Engineer: How does a nanobody grip a largely helical surface where oily side chains lie among charged ones? That is the problem posed by this site on a response regulatory domain-containing protein from Marinobacter.

The target sequence is MDGHSILVVEDNPDDQVLAVRALKSASENSPVIVKEDGQEALDFLFGNDARQPCKDLDSLGLVLLDVKLPKVSGLEVLKGIRSSPLTNWLPVVMVTSSDEPADLLNAYRLGANSFITKSINYREFTEQMKLLARYWLFVNKVPKAGAVRSL

The starting nanobody is QLQLVESGGGLVQAGGSLRLSCTASGRVFFMGWFRQGPGKEREFVASISMLGGTTYYADSVKGRFTISRDNAKNTLYLQMNSLKSEDTAVYYCAKVYPSVRGGGSSLDITVDVWGKGTRVTVSS

The predicted pose of the binder on its target:
Amino acid sequence: MDGHSILVVEDNPDDQVLAVRALKSASENSPVIVKEDGQEALDFLFGNDARQPCKDLDSLGLVLLDVKLPKVSGLEVLKGIRSSPLTNWLPVVMVTSSDEPADLLNAYRLGANSFITKSINYREFTEQMKLLARYWLFVNKVPKAGAVRSL
Amino acid sequence: QLQLVESGGGLVQAGGSLRLSCTASGRVFFMGWFRQGPGKEREFVASISMLGGTTYYADSVKGRFTISRDNAKNTLYLQMNSLKSEDTAVYYCAKVYPSVRGGGSSLDITVDVWGKGTRVTVSS
């Protein structure tokens, strides 16, 4: 049960540090994997071949994904996740500074599970990250990797 | 170092068809075709998401050209039908980043790696 990992895709180093601290405080036993752009995120999720997702997905329980990323945008990463039956079940929460109404609408149309705006207040940001970890890792249930592969 | 190798170019009569191929030496998530006519700048032709298969086309080729992929072979295709003399160009395969940082522009494509090109000549 415990030990599901969290993928954080965030290009801002300060936000990376704050997110990792908050997530670890809410779930000490959950590894936190940080990727700095959408290309690195896709490389992690889809490993050696675009059609053969990484086996480390067996333990992945949550993806926290910024919309505005270098190289490949967060919305394009989300599209990639939803396009494969091996990853289309993953909880993906958009965590972004963007207030653009189009980003919100597009994220939900592309299949985001949730969309939150980063608080500029560090205490509130920390509580946002803790809330995400508590719900998505300990309340939400995801199918086990064996069941996904057998379909 | 990622390498992109195009093939399938040649001489064809107007109204004819050609199929271009591009094989990538490694994993690529977004690819596209560009072309450069004589004395002109390179222009976008088509792009595809290798994972989801979402496609985009330049208006000048919609309905005549079809982009597709074979992920097992890391290969991108461009089927070109109803060819016109203005389609004469060197066609380049490319690894692309199909999105924009902020602002919401609908089709902002950045090229990371270019192929060497394959020549297409459409005779009248």
């Amino acid at each position: 049960m415990d030990g599901h990992s969290i993928l954080v895709v965030e290009d801002n180093p300060d936000d990376q540090v704050l997110a990792v601290r908050a997530l670890k405080s809410a779930s000490e036993n959950s590894p936190v994997i940080v990727k700095e752009d959408g290309q690195e995120a896709l490389d992690f999720l889809f490993g050696n071949d675009a059609r053969q997702p990484c086996k480390d997905l067996d333990s992945l329980g949550l993806v926290l994904l910024d919309v505005k990323l270098p190289k490949v945008s967060g919305l394009e990463v989300l599209k990639g996740i939803r396009s494969s039956p091996l990853t289309n079940w993953l909880p993906v929460v958009m965590v972004t500074s963007s207030d653009e109404p189009a980003d919100l609408l597009n994220a939900y149309r592309l299949g985001a599970n949730s969309f939150i705006t980063k608080s500029i207040n560090y205490r509130e940001f920390t509580e946002q990250m803790k809330l995400l970890a508590r719900y998505w890792l300990f309340v939400n249930k995801v199918p086990k990797a064996g069941a996904v592969r057998s379909l | 170092q990622l390498q992109l190798v195009e093939s399938g170019g040649g001489l064809v009569q107007a109204g004819g068809s050609l199929r271009l191929s591009c094989t990538a030496s490694g994993r690529v998530f977004f690819m596209g075709w560009f072309r450069q006519g004589p004395g002109k700048e390179r222009e976008f032709v088509a792009s595809i998401s290798m994972l989801g298969g979402t496609t985009y086309y330049a208006d000048s080729v919609k309905g005549r050209f079809t982009i597709s992929r074979d992920n097992a072979k890391n290969t991108l295709y461009l089927q070109m039908n109803s060819l016109k003399s203005e389609d004469t160009a060197v066609y380049y395969c490319a690894k692309v980043y199909p999105s924009v940082r902020g602002g919401g522009s609908s089709l902002d494509i950045t090229v990371d790696v270019w192929g060497k090109g394959t020549r297409v000549t459409v005779s009248s």

Analyst: It has to cover nonpolar surface without stranding charges away from water. The structures and binding outcomes here are all computed, not measured, and may be mistaken. Numbering runs sequentially along each chain, with no antibody scheme, and each design is compared with the baseline, the best so far.

Engineer: What's K95T in the binder likely to do to binding?

Analyst: Likely diminish it. K95, at the base of the third binding loop, CDR3, has no steady contact with the target, and the threonine design has no reliable pose. Lysine may support the loop, but the contacts don't explain the loss.

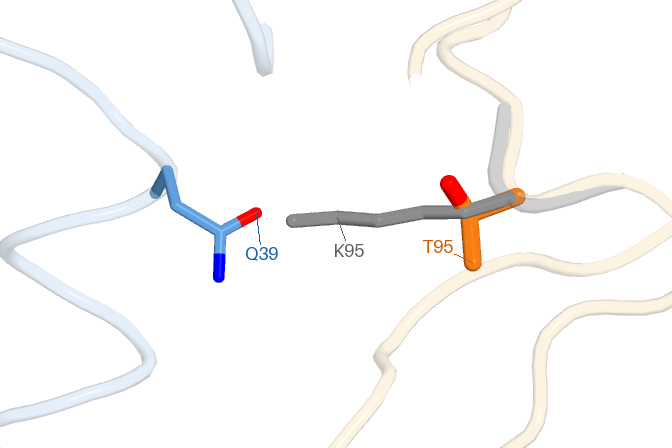
K95T overlaid on the baseline pose near target Q39, with the old side chain gray, the new one orange and target residues blue. Each close-up shows one of several predicted models, with close polar atoms joined by dashes; the text counts only contacts that most of the models share.

Engineer: Is predicted binding worse or better with S49F?

Analyst: Worse. S49 in CDR2 makes no lasting contact, and with phenylalanine the binder's placement becomes uncertain. Perhaps the large ring doesn't fit where the small serine sits.

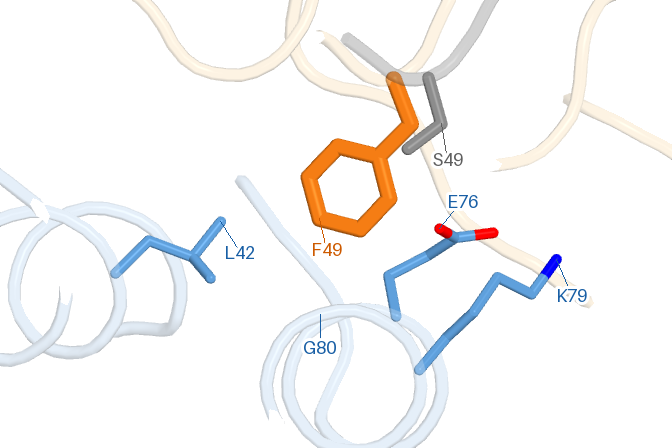
S49F, with target L42, E76, K79 and G80.

Engineer: If we make S99Y, do we lose affinity?

Analyst: Yes, predicted affinity falls. S99 in CDR3 only grazes target S73, and the tyrosine design doesn't settle into a clear pose. I suspect there is too little room for an aromatic ring.

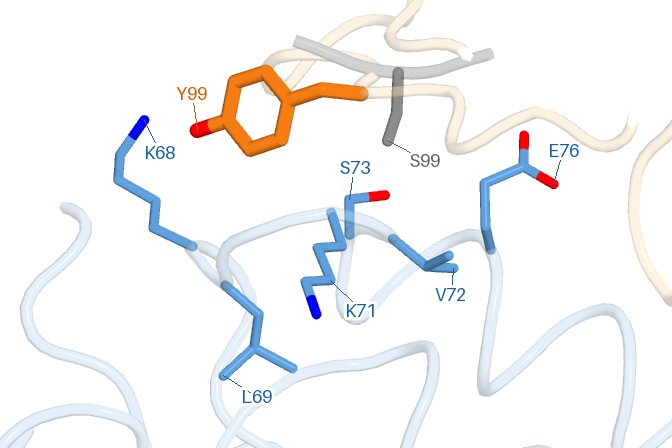
S99Y, with target K68, L69, K71, V72, S73 and E76.

Engineer: Give me a call on G102W: keep, cut, or indifferent?

Analyst: Cut; modelled binding worsens. G102 in CDR3 has no regular partner on the target, and tryptophan's position is unresolved. The loop may need glycine's flexibility or small size, though the contacts can't establish that.

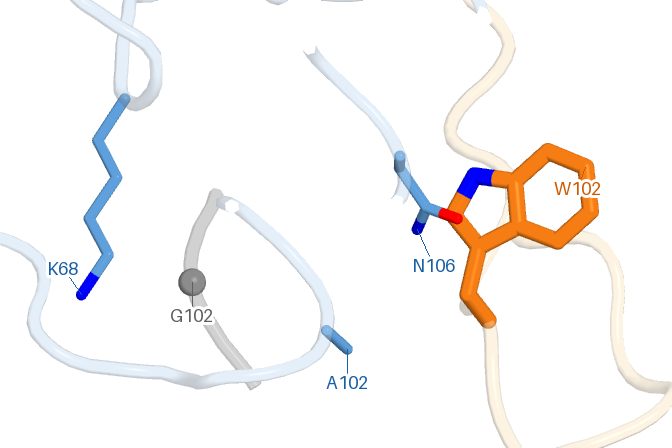
G102W overlaid on the baseline pose, with target K68, A102 and N106.

Engineer: Is the R27T design going to bind the target worse?

Analyst: Yes, worse, by prediction. R27 in CDR1 hydrogen-bonds to the backbone of target G47 and rests against D49. Threonine yields no dependable pose; it is probably too short for that reach, and it lacks a positive charge to complement the aspartate.

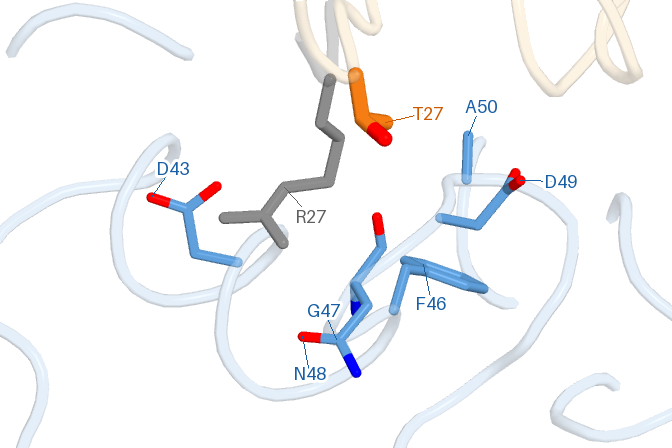
R27T overlaid on the baseline pose, with target F46, G47 and D49.

Engineer: What's V100T likely to do?

Analyst: Likely enhance binding, so it enters the baseline. V100 in CDR3 has no steady contact, whereas threonine brushes target S73. The two side chains are similar in shape, so trading a methyl for a hydroxyl plausibly suits this polar spot.

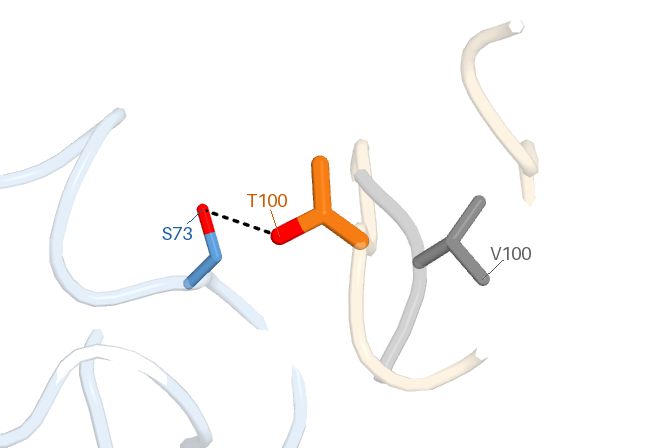
V100T, with target S73.

Engineer: On that baseline, is binding worse or better with F30W?

Analyst: Far worse, as modelled. F30 in CDR1 nestles against target L42, V72 and E76, while the tryptophan design can't be placed reliably. Both residues are aromatic, which suggests that ring size and shape matter here.

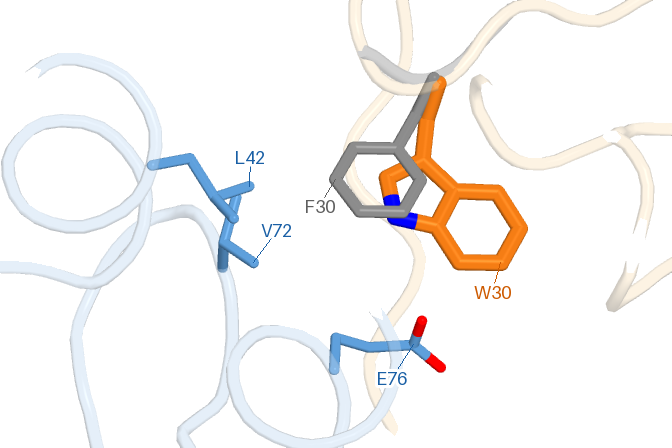
F30W overlaid on the baseline pose, with target L42, V72 and E76.

Engineer: Does R27L cost us affinity?

Analyst: Yes, it is expected to fall. In this baseline, the binder's R27 lies along target N48, D49 and A50. Leucine leaves the pose uncertain, and a shorter, oily side chain seems a poor match for that mostly polar stretch.

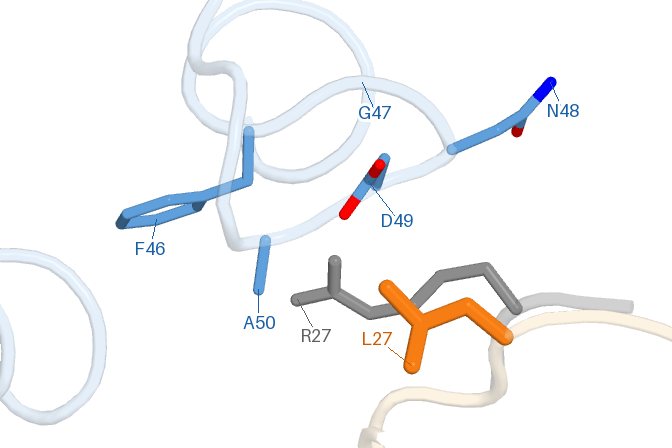
R27L overlaid on the baseline pose, with target N48, D49 and A50.

Engineer: And R27I: keep, cut, or indifferent?

Analyst: Cut; predicted binding worsens sharply. No convincing arrangement replaces arginine's contacts with target N48, D49 and A50. Like threonine and leucine, isoleucine gives up both length and charge, and either could matter.

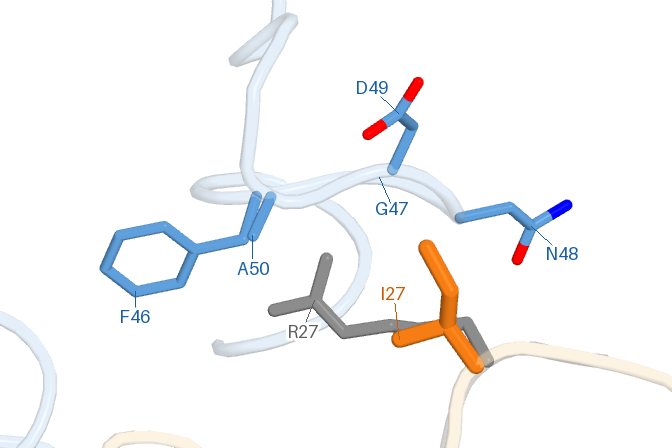
R27I overlaid on the baseline pose, with target N48, D49 and A50.

Engineer: Will the F30K design bind worse?

Analyst: Yes, much worse in the prediction. The ring that covers target L42 and V72 is gone, and no clear pose remains. Lysine could in principle pair with target E76, but it is presumably a poor cover for those two nonpolar side chains.

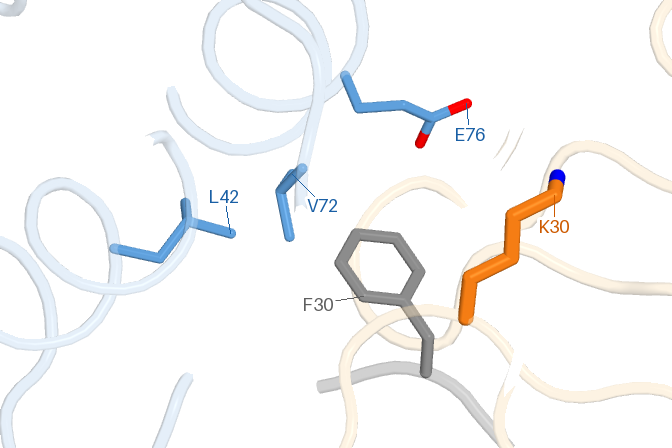
F30K, with target L42, V72 and E76.

Engineer: What's the likely effect of L51G?

Analyst: Likely a large drop in binding. L51 in CDR2 leans on target F46, and the glycine design has no trustworthy pose. Removing the side chain probably sacrifices that hydrophobic contact and may also loosen the loop.

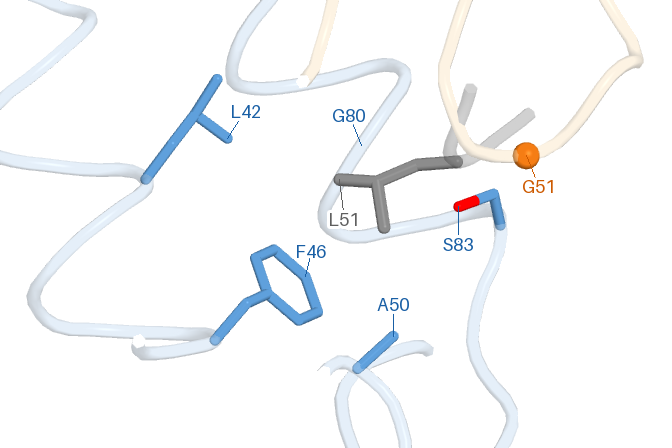
L51G overlaid on the baseline pose, with target L42, F46 and G80.

Engineer: Is binding worse or better with R27F?

Analyst: It is predicted to be far worse. Arginine's contacts along target N48 to A50 give way to an undetermined pose. Bulk alone apparently can't stand in for a flexible chain with a charged, hydrogen-bonding tip.

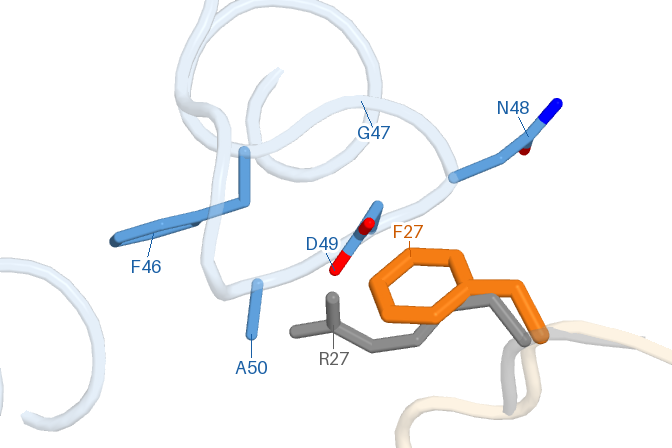
R27F overlaid on the baseline pose, with target F46, N48, D49 and A50.

Engineer: If we make L51Y, do we lose affinity?

Analyst: Yes, computed affinity falls steeply. Leucine sits against target F46, but tyrosine finds no secure placement. Taken with glycine, this suggests a space suited to a medium-sized nonpolar side chain.

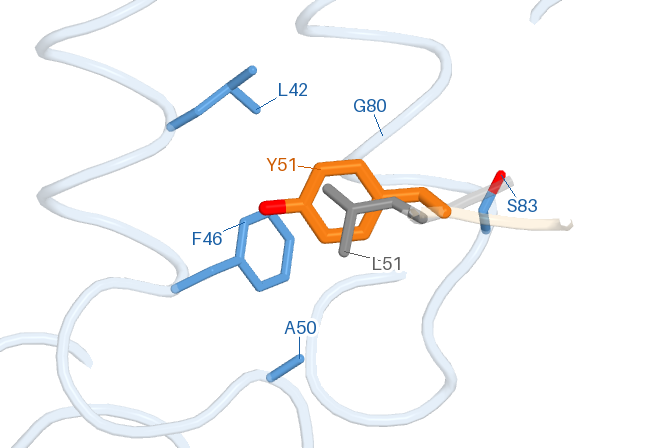
L51Y, with target L42, F46, A50, G80 and S83.

Engineer: Your call on Y56L: keep, cut, or indifferent?

Analyst: Indifferent; predicted binding is about flat, and the baseline retains tyrosine. Y56, at the far edge of CDR2, hydrogen-bonds to target K79, while leucine makes no persistent contact. That bond seems to add little, perhaps because water serves the lysine equally well.

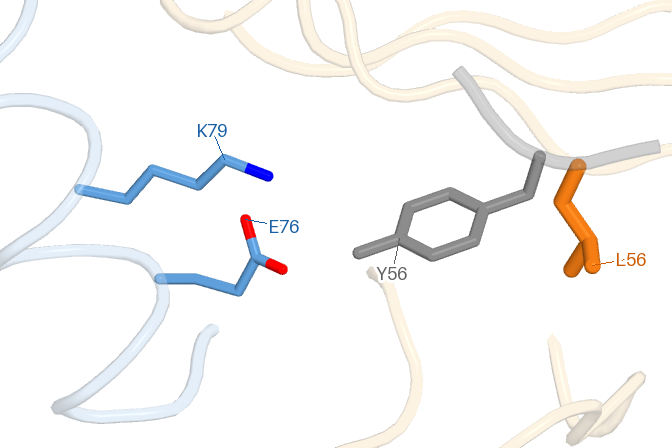
Y56L, with target E76 and K79.

Engineer: Is the F29L design going to bind worse?

Analyst: Yes, far worse, as computed. F29 in CDR1 spreads across target Q39, L42, D43 and F46 on a helix face. With leucine the pose is unclear. It is hydrophobic too, so the broad, flat ring is probably what counts.

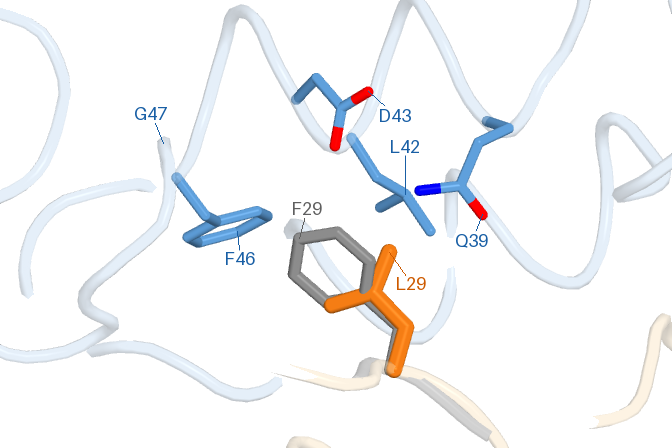
F29L overlaid on the baseline pose, with target Q39, L42, D43 and F46.

Engineer: What's Y97A likely to do to binding?

Analyst: Likely diminish it greatly. Y97 in CDR3 lies against target Q39 and K71, and the alanine design lacks a reliable pose. A ring can cover the carbon stems of those polar side chains, which a lone methyl probably can't reach.

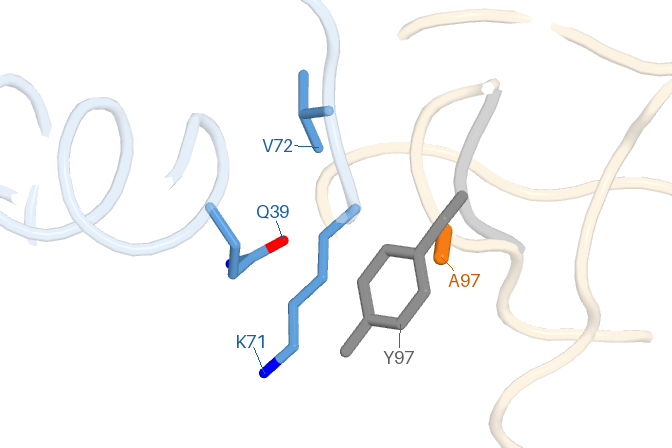
Y97A overlaid on the baseline pose, with target Q39, K71 and V72.

Engineer: Worse or better with R101S?

Analyst: Better, by prediction, and it joins V100T in the baseline. R101 in CDR3 skims target K68, whereas serine lightly touches target E100 and D103. Removing a positive charge near lysine may ease repulsion, or the smaller residue may let the loop settle. Such faint contacts can't decide between those readings.

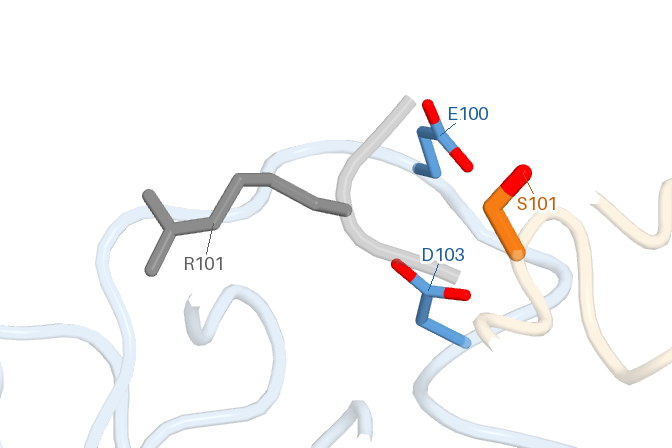
R101S, with the previous binder overlaid on the new pose beside target E100 and D103.

Engineer: If we make P98V, do we lose affinity?

Analyst: No, we're predicted to gain it, so this edit is carried forward too. At this CDR3 position, proline and valine both form a backbone-to-backbone hydrogen bond with target S73 and press against E76. The unchanged contacts don't explain the gain, though releasing proline's backbone constraint might help.

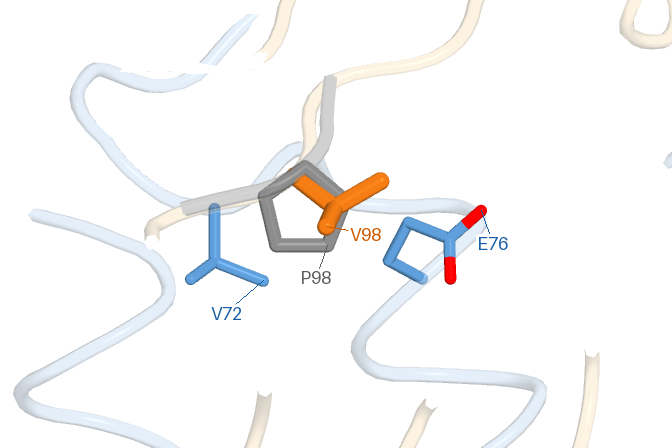
P98V, with target V72 and E76.

Engineer: Which design ranks highest overall?

Analyst: P98V/V100T/R101S, which has a confidently modelled interface and is predicted to bind far better than the start.

Its sequence is QLQLVESGGGLVQAGGSLRLSCTASGRVFFMGWFRQGPGKEREFVASISMLGGTTYYADSVKGRFTISRDNAKNTLYLQMNSLKSEDTAVYYCAKVYVSTSGGGSSLDITVDVWGKGTRVTVSS

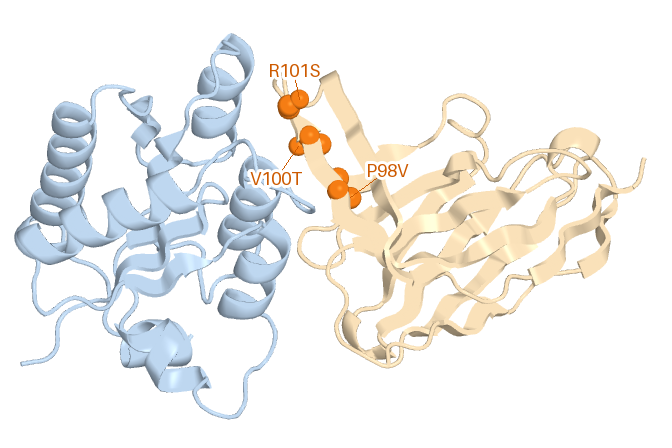
The whole final complex, with the target pale blue, the binder pale orange and the side chains changed by P98V/V100T/R101S as orange spheres.

Engineer: So what does this target want from a binder?

Analyst: The predictions favor a closely fitted nonpolar core. In the final design, binder F29 covers target L42, D43 and F46, binder F30 meets target L42 and V72, and binder L51 meets target F46 and G80. Binder Y97 adds a ring against target Q39, K71 and V72. Arginine is preferred at binder position 27, where it now rests on target F46 and hydrogen-bonds to its backbone.

Beside that core, they favor modest side chains in CDR3: valine at 98, serine at 99 and 101, threonine at 100 and glycine at 102. Binder V98 and T100 make backbone hydrogen bonds with target S73, T100 also bonds to target E76, and binder G102 makes a backbone hydrogen bond with target D103. Binder position 56 is more forgiving, accepting leucine for tyrosine.

On the binder, the predictions argue against shrinking 29, 51 or 97, enlarging 30 or 51, putting lysine at 30, replacing R27 or K95 with the uncharged residues tried, and adding aromatic bulk at 49, 99 or 102.